# Fitting a Nanobody to Ena/VASP-like Protein

This site on Ena/VASP-like protein asks a binder to do two chemical jobs at once: cover aromatic and aliphatic side chains, and satisfy the polar groups lying between them. The binder here is a 115-residue nanobody. Every structure and outcome below is a computational prediction rather than a measurement.

Target sequence: MLTHTLFLLLSVSSEQSICQARASVMVYDDASKKWVPIKPGQQGFSRINIYHNTANNTFRVVGVKLQDQQVVINYSIVKGLKYNQATPTFHQWRDARQVYGLNFASKEEATTFSNAMLFALNVLKKWGDGSF

Starting nanobody: EVQLVESGGGLVQTGDSLRLSCAASGSLSSLIMMAWFRQAPGKQRELVARVLRDGRTNYADFAKVRFTISRDTAKQTVYLQMSSLRPEDTAVYYCAVLMSIREYWGQGTQVTVSS

This is the structural model for those sequences.
Amino acid sequence: MLTHTLFLLLSVSSEQSICQARASVMVYDDASKKWVPIKPGQQGFSRINIYHNTANNTFRVVGVKLQDQQVVINYSIVKGLKYNQATPTFHQWRDARQVYGLNFASKEEATTFSNAMLFALNVLKKWGDGSF
Amino acid sequence: EVQLVESGGGLVQTGDSLRLSCAASGSLSSLIMMAWFRQAPGKQRELVARVLRDGRTNYADFAKVRFTISRDTAKQTVYLQMSSLRPEDTAVYYCAVLMSIREYWGQGTQVTVSS
């Protein structure tokens, strides 16, 4: 089954990509004190999109591995998410469960992504989402 | 590209009704939602009501009972019907439109509710 293709087909009717960037998707492992790939054994770059669902004004981060097209992250951007640009090429945020990291392929791609993320967070703050 | 013109504000008394209108010029082909916001003196701008492209509406808690947002798609116009107005509703009311990745704002219209 082509999970990436089916996922995009189910989403495309109401979603638009507002940015694309290449990054390795990481999580922080508290036990080892290291950043590790979000999927075990899934090293390498993914194409990361922020999708804007125009039907309900919601946003999500979707990362698809370049090599095998598997989805490695599908993260709903919540109002009030604290996005930290820790370095010019490494950005991070956290929730109650994990700390997520994106190791971007370039500074330019990191800037493109962070601009889109900050736009999404501002829209959610100002307009709310359509889930009312 | 998109310009918004509000009208219908003014000075009214407690208990009165007032209808605000906002006419949009330009293309709304990528419309996500239209909304009314308000800003009282010394306060931050806050969402009052919104209407999505498909007609679904949502209201801030203070507006749920007394205010109604509606849309005339043929005229590209959004309305805010306000009833049972109170002095705390005194504010500049702004029309706004969210398109794909872009927002547009009107100049605002003053609503003043006297005791």

Residues are numbered sequentially along each chain, not by an antibody scheme. Each candidate is made from, and compared with, the baseline, meaning the best design so far.

## I32V

Problem: Is the I32V variant, altered in CDR1, predicted to be a poorer binder than the baseline?

Solution: No, it is predicted to be about equivalent, so the mutation is not kept. Isoleucine rests against target H52 and T54, while valine, one carbon smaller, meets target T54 and N57. Binder S100 adds a backbone hydrogen bond to target H52, and binder E103 reaches target W127, with no clear net benefit.

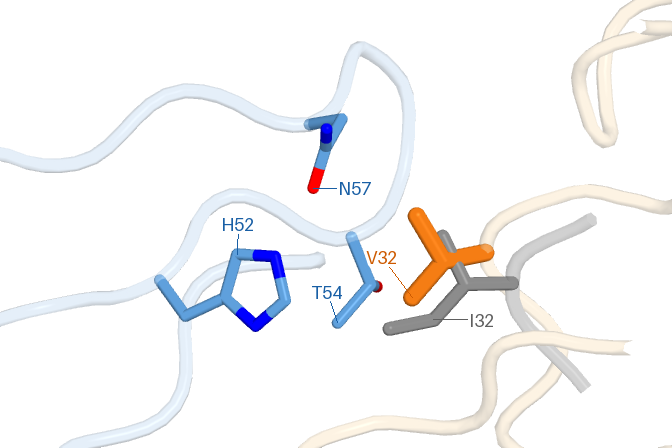
I32V, with the old side chain in gray, the new one in orange, and target H52, T54 and N57 in blue. Throughout, dashed lines are the polar contacts of just the one model drawn; the description keeps to bonds found in a majority of the models.

## L98Y

Problem: Does predicted binding survive L98Y, in CDR3, intact?

Solution: No, it is expected to weaken greatly. Leucine lies against the nonpolar side chains of target V123 and W127, both in a helix. With tyrosine, the complex cannot be modelled reliably, which suggests that a rigid ring with a polar tip fits this surface poorly.

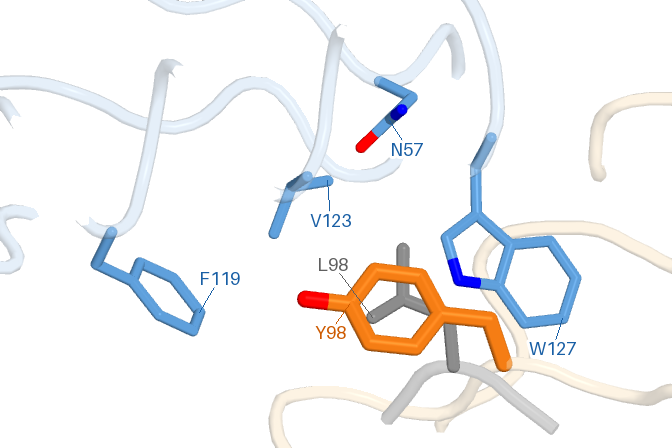
L98Y among target N57, F119, V123 and W127.

## M33Q

Problem: Is the CDR1 variant M33Q expected to keep, gain or lose binding to the target?

Solution: It is expected to lose a great deal. Methionine touches target N57 and W127, whereas the glutamine candidate has no dependable placement. The two side chains are similar in length, so the likely trouble is putting a polar amide where a greasy thioether meets the tryptophan.

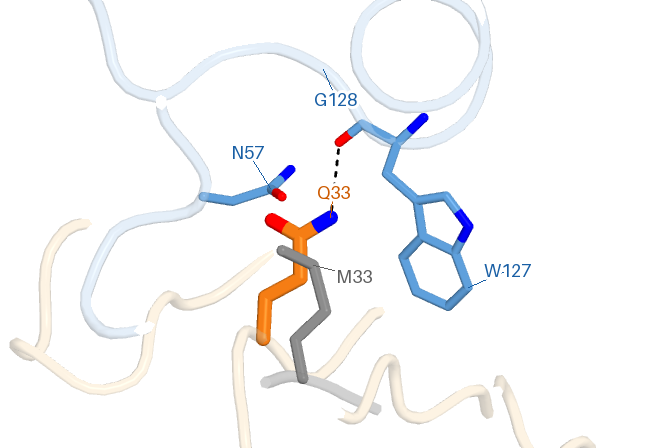
M33Q beside target N57, W127 and G128.

## L98S

Problem: Does L98S, in CDR3, leave the nanobody's computed affinity intact?

Solution: No, computed affinity drops sharply, and no trustworthy bound arrangement emerges. Serine is probably too short and polar to replace leucine against target V123 and W127. Together with the tyrosine result, this points to a need for a medium-sized hydrophobic side chain.

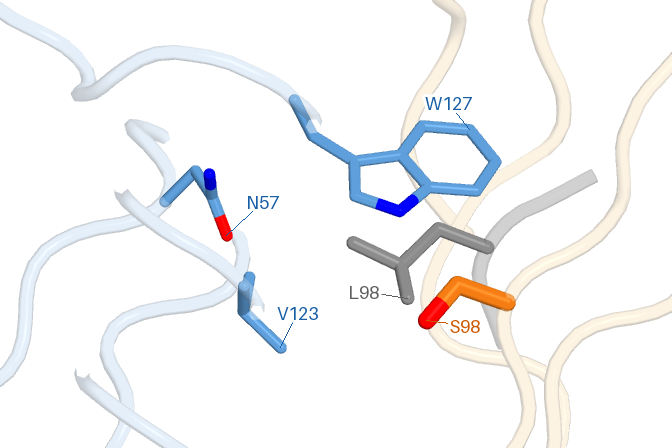
L98S near target N57, V123 and W127.

## R56W

Problem: In which direction is R56W, in CDR2, predicted to shift affinity for the target?

Solution: Downward; predicted affinity drops. Arginine hydrogen-bonds to the backbone of target A55, in a loop. Tryptophan may lack the flexible reach for that bond, although this candidate's structure is too uncertain to show what replaces it.

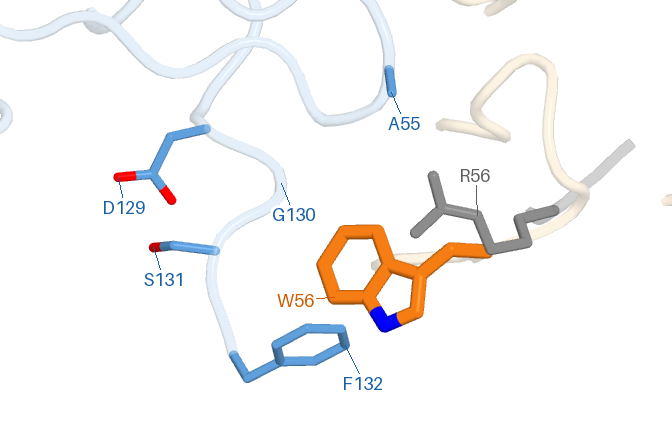
R56W with target A55 and the stretch from D129 to F132.

## I101G

Problem: Is the CDR3 variant I101G modelled as a poorer binder than the baseline?

Solution: No, it is modelled as a far better binder and becomes the baseline. Isoleucine leans on target I18, while glycine gives up that contact and makes a backbone hydrogen bond to target H52, in a strand. Binder S100 also settles against target Q16, though binder R50 loses its bond to the backbone of target G128. Removing the side chain plausibly lets the CDR3 main chain approach the strand more closely.

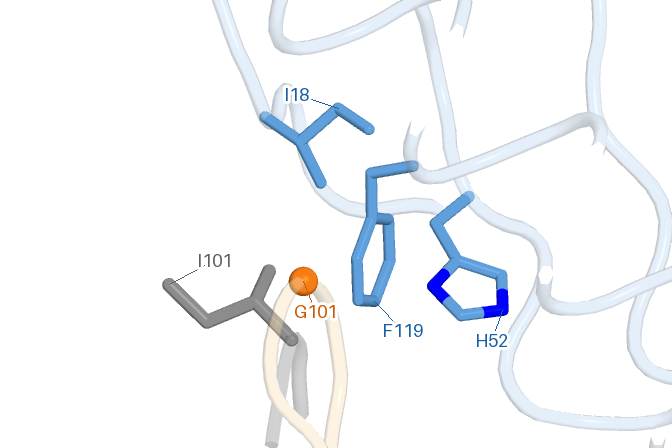
I101G next to target I18, H52 and F119.

## A35M

Problem: With I101G in place, does modelled binding survive the CDR1 mutation A35M intact?

Solution: No, modelled binding weakens severely. Alanine's methyl group sits against target W127, and the methionine candidate cannot be positioned with confidence. Where a methyl already reaches the ring, a longer side chain probably crowds it.

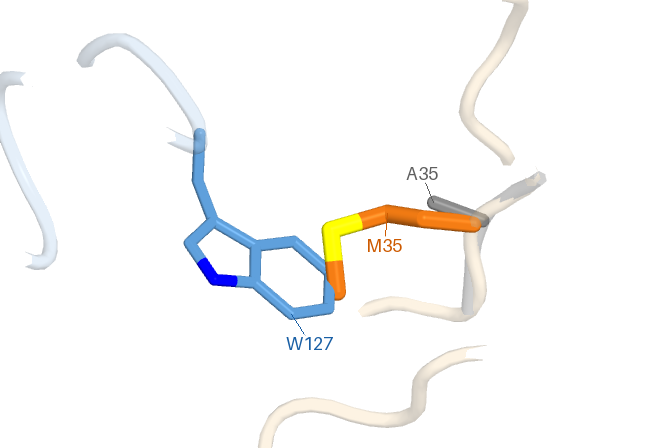
A35M laid onto the earlier design's pose, beside target W127.

## A96M

Problem: Should the A96M variant, changed at the base of CDR3, be expected to keep, gain or lose binding?

Solution: A large loss is expected. Binder A96 also touches target W127, and methionine again leaves the complex poorly defined. The two alanines appear to line a hollow for the tryptophan, which a long side chain would fill.

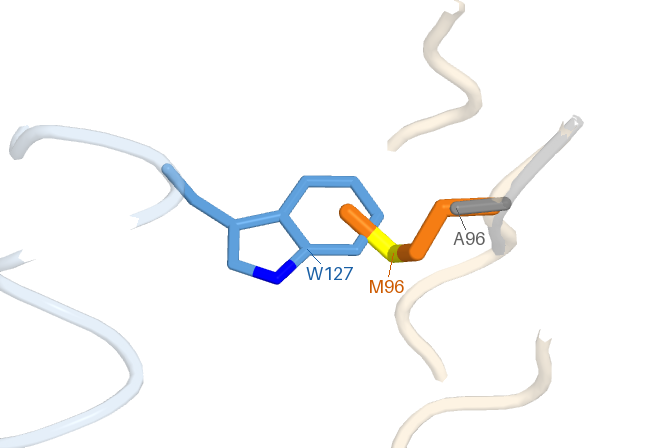
A96M overlaid on the earlier design's pose, with target W127.

## A96V

Problem: Does A96V leave predicted affinity intact?

Solution: No, predicted affinity falls steeply. Valine touches target W127 just as alanine does, and binder E103 even gains contact with target K126. The contacts do not explain the loss, though valine's two extra methyl groups may keep the tryptophan from seating well.

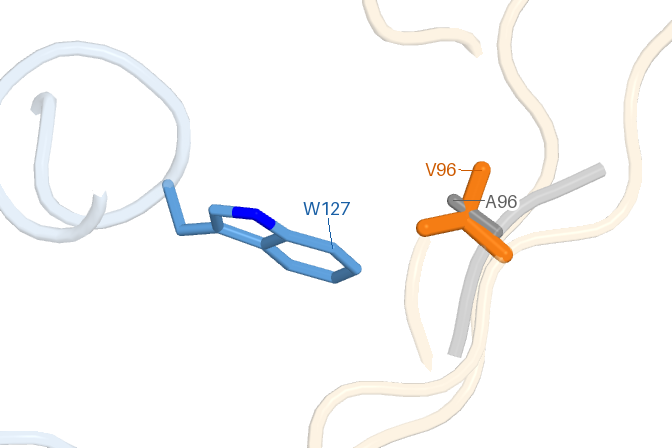
A96V against target W127.

## A96P

Problem: Which way does A96P shift computed affinity?

Solution: Downward; computed affinity declines, and alanine stays. Proline preserves the contact with target W127, while binder L52 takes over from binder L47 against target F132. That exchange gives no obvious cause. All three replacements tried here are larger than alanine, however, which is consistent with limited room.

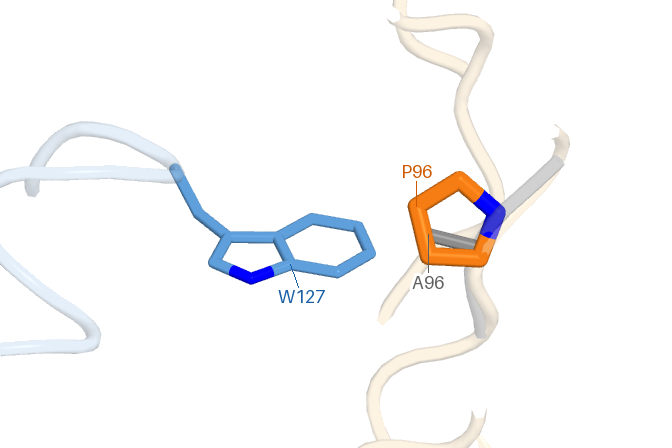
A96P alongside target W127.

## G101L

Problem: Is the G101L variant predicted to bind more poorly than the baseline?

Solution: Yes, it is a poorer binder in the prediction. Leucine reaches from CDR3 to target I18 and F119, but the backbone hydrogen bond to target H52 disappears, as does the packing of binder S100 against target Q16. Binder R50 regains its bond to the target G128 backbone and binder E103 meets target W127, without making up the difference. As with isoleucine, hydrophobic contact seems to be worth less here than the main-chain approach that glycine allows.

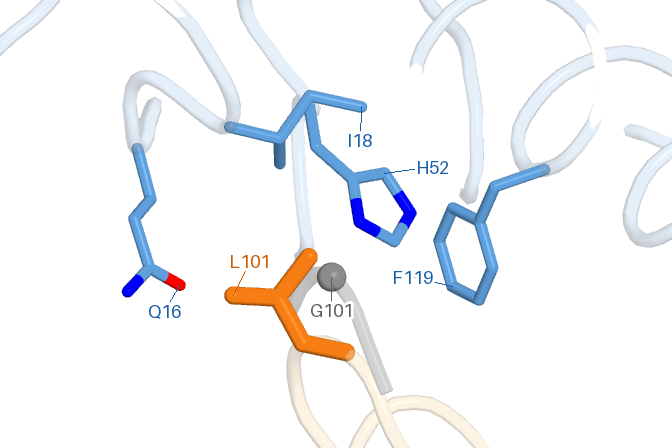
G101L amid target Q16, I18, H52 and F119.

## S100T

Problem: Does computed binding come through S100T, in CDR3, intact?

Solution: Yes, computed binding is about the same, and the baseline keeps serine. Both residues carry a hydroxyl, and both hydrogen-bond to and rest against target Q16, so the added methyl seems simply to be tolerated. Elsewhere, binder L52 replaces binder L47 against target F132.

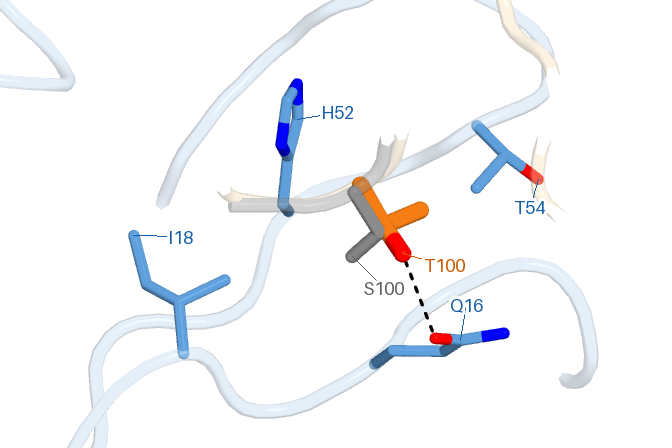
S100T with target Q16, I18, H52 and T54.

## R56T

Problem: Is the CDR2 variant R56T expected to keep, gain or lose binding?

Solution: It is expected to lose binding. In this baseline arginine only grazes target A55, and threonine makes no consistent contact with the target. So faint a contact hardly explains the result. Since tryptophan also fares worse, arginine's reach or its positive charge may matter.

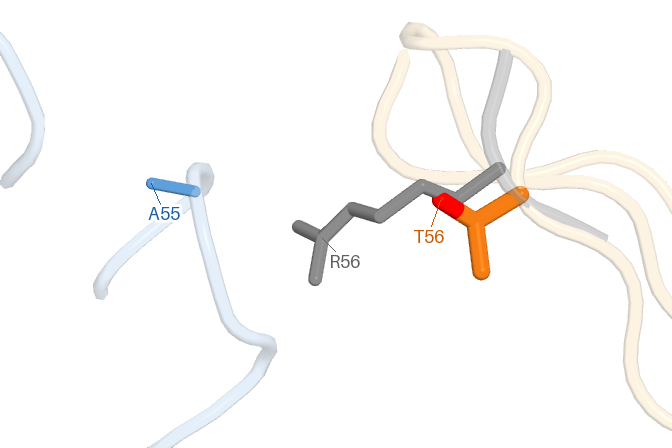
R56T near target A55.

## V97E

Problem: Does V97E, in CDR3, leave modelled affinity intact?

Solution: No, modelled affinity drops heavily. Valine only brushes target W127, yet the glutamate candidate yields no reliable complex. The cause may be indirect: a charge between binder A96 and L98 could disturb the nonpolar surface that receives the tryptophan, or the shape of the loop.

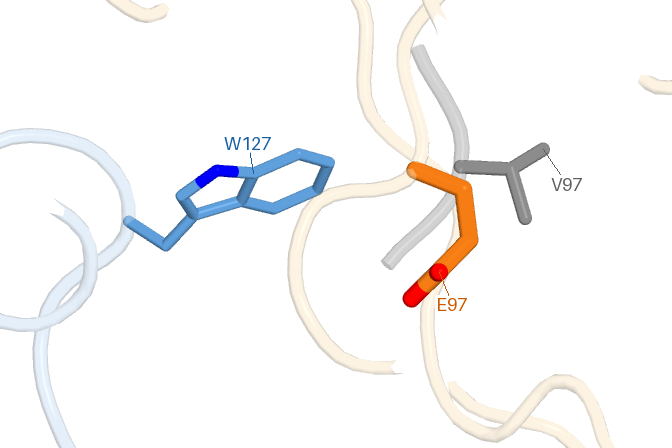
V97E placed on the earlier design's pose, near target W127.

## I32V on the I101G baseline

Problem: In which direction does I32V shift predicted affinity now that the binder carries G101?

Solution: Upward; predicted affinity rises, and I32V + I101G becomes the baseline. Isoleucine touches target H52, T54 and N57, and valine keeps only the latter two. Binder L98 now meets target H52 and binder R53 hydrogen-bonds to target T54, while binder S100 loses its hydrogen bond to target Q16. The same mutation is neutral in the starting design, so its benefit appears to depend on G101, perhaps because the two smaller residues together let their neighbors settle around target H52.

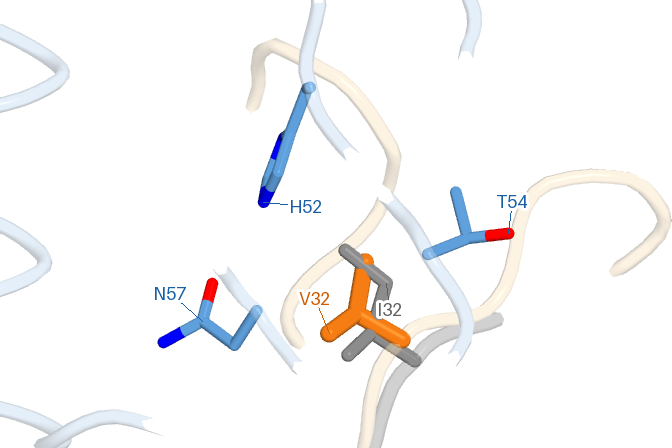
I32V beside target H52, T54 and N57.

## S100P

Problem: Is the CDR3 variant S100P computed to be a poorer binder than the baseline?

Solution: No, it is computed to be a better binder, and the mutation is kept. Serine in this baseline lies against target Q16 without hydrogen-bonding to it, so losing the hydroxyl probably costs little. Proline retains that contact and adds one with target T54. Its ring may also hold the loop in a suitable shape.

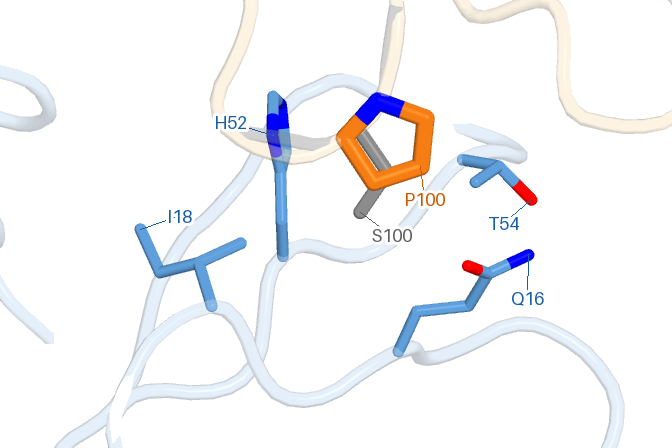
S100P among target Q16, I18, H52 and T54.

## I32V + S100P + I101G

The best design overall carries I32V + S100P + I101G. It is predicted to bind far better than the starting nanobody, and its interface is modelled with confidence.

Final nanobody: EVQLVESGGGLVQTGDSLRLSCAASGSLSSLVMMAWFRQAPGKQRELVARVLRDGRTNYADFAKVRFTISRDTAKQTVYLQMSSLRPEDTAVYYCAVLMPGREYWGQGTQVTVSS

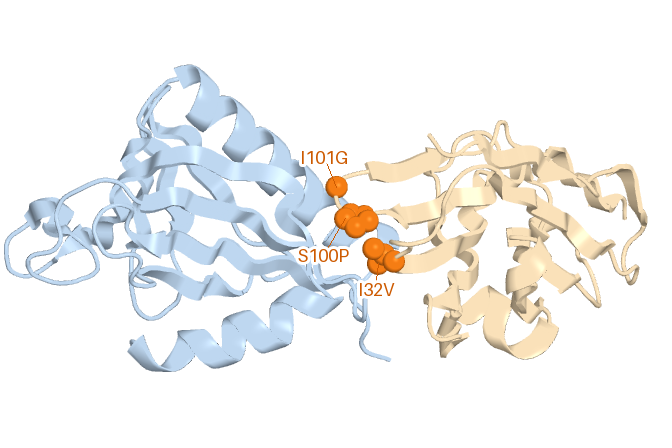
The whole final complex, with the target in pale blue, the binder in pale orange, and the side chains that differ from the start as orange spheres.

## What this target wants from a binder

The predictions favor a close-fitting, largely nonpolar cradle for target W127, built from binder M33, A35, F37, A96 and L98. Positions 35 and 96 do best as alanine, while 33 and 98 suit medium-sized hydrophobic side chains. Beside the cradle, binder E103 forms a salt bridge with target K126, and binder W105 lies against the same lysine.

Along the target's loops, the final model uses long hydrogen-bond donors. Binder R50 bonds to the backbone of target W127, G128, D129 and S131, binder R53 to target T54, and binder R56 to the backbone of target A55. Only R56 among these arginines is tested by mutation. The roles of the others, like those of binder F37, E103 and W105, rest on modelled contacts alone.

Near target Q16, H52 and T54, the predictions favor compact binder residues: glycine at 101 for its backbone hydrogen bond and, with that in place, valine at 32 and proline at 100. They disfavor added bulk at binder positions 35, 96 and 101, polar replacements at 33 and 98, a negative charge at 97, and giving up arginine at 56.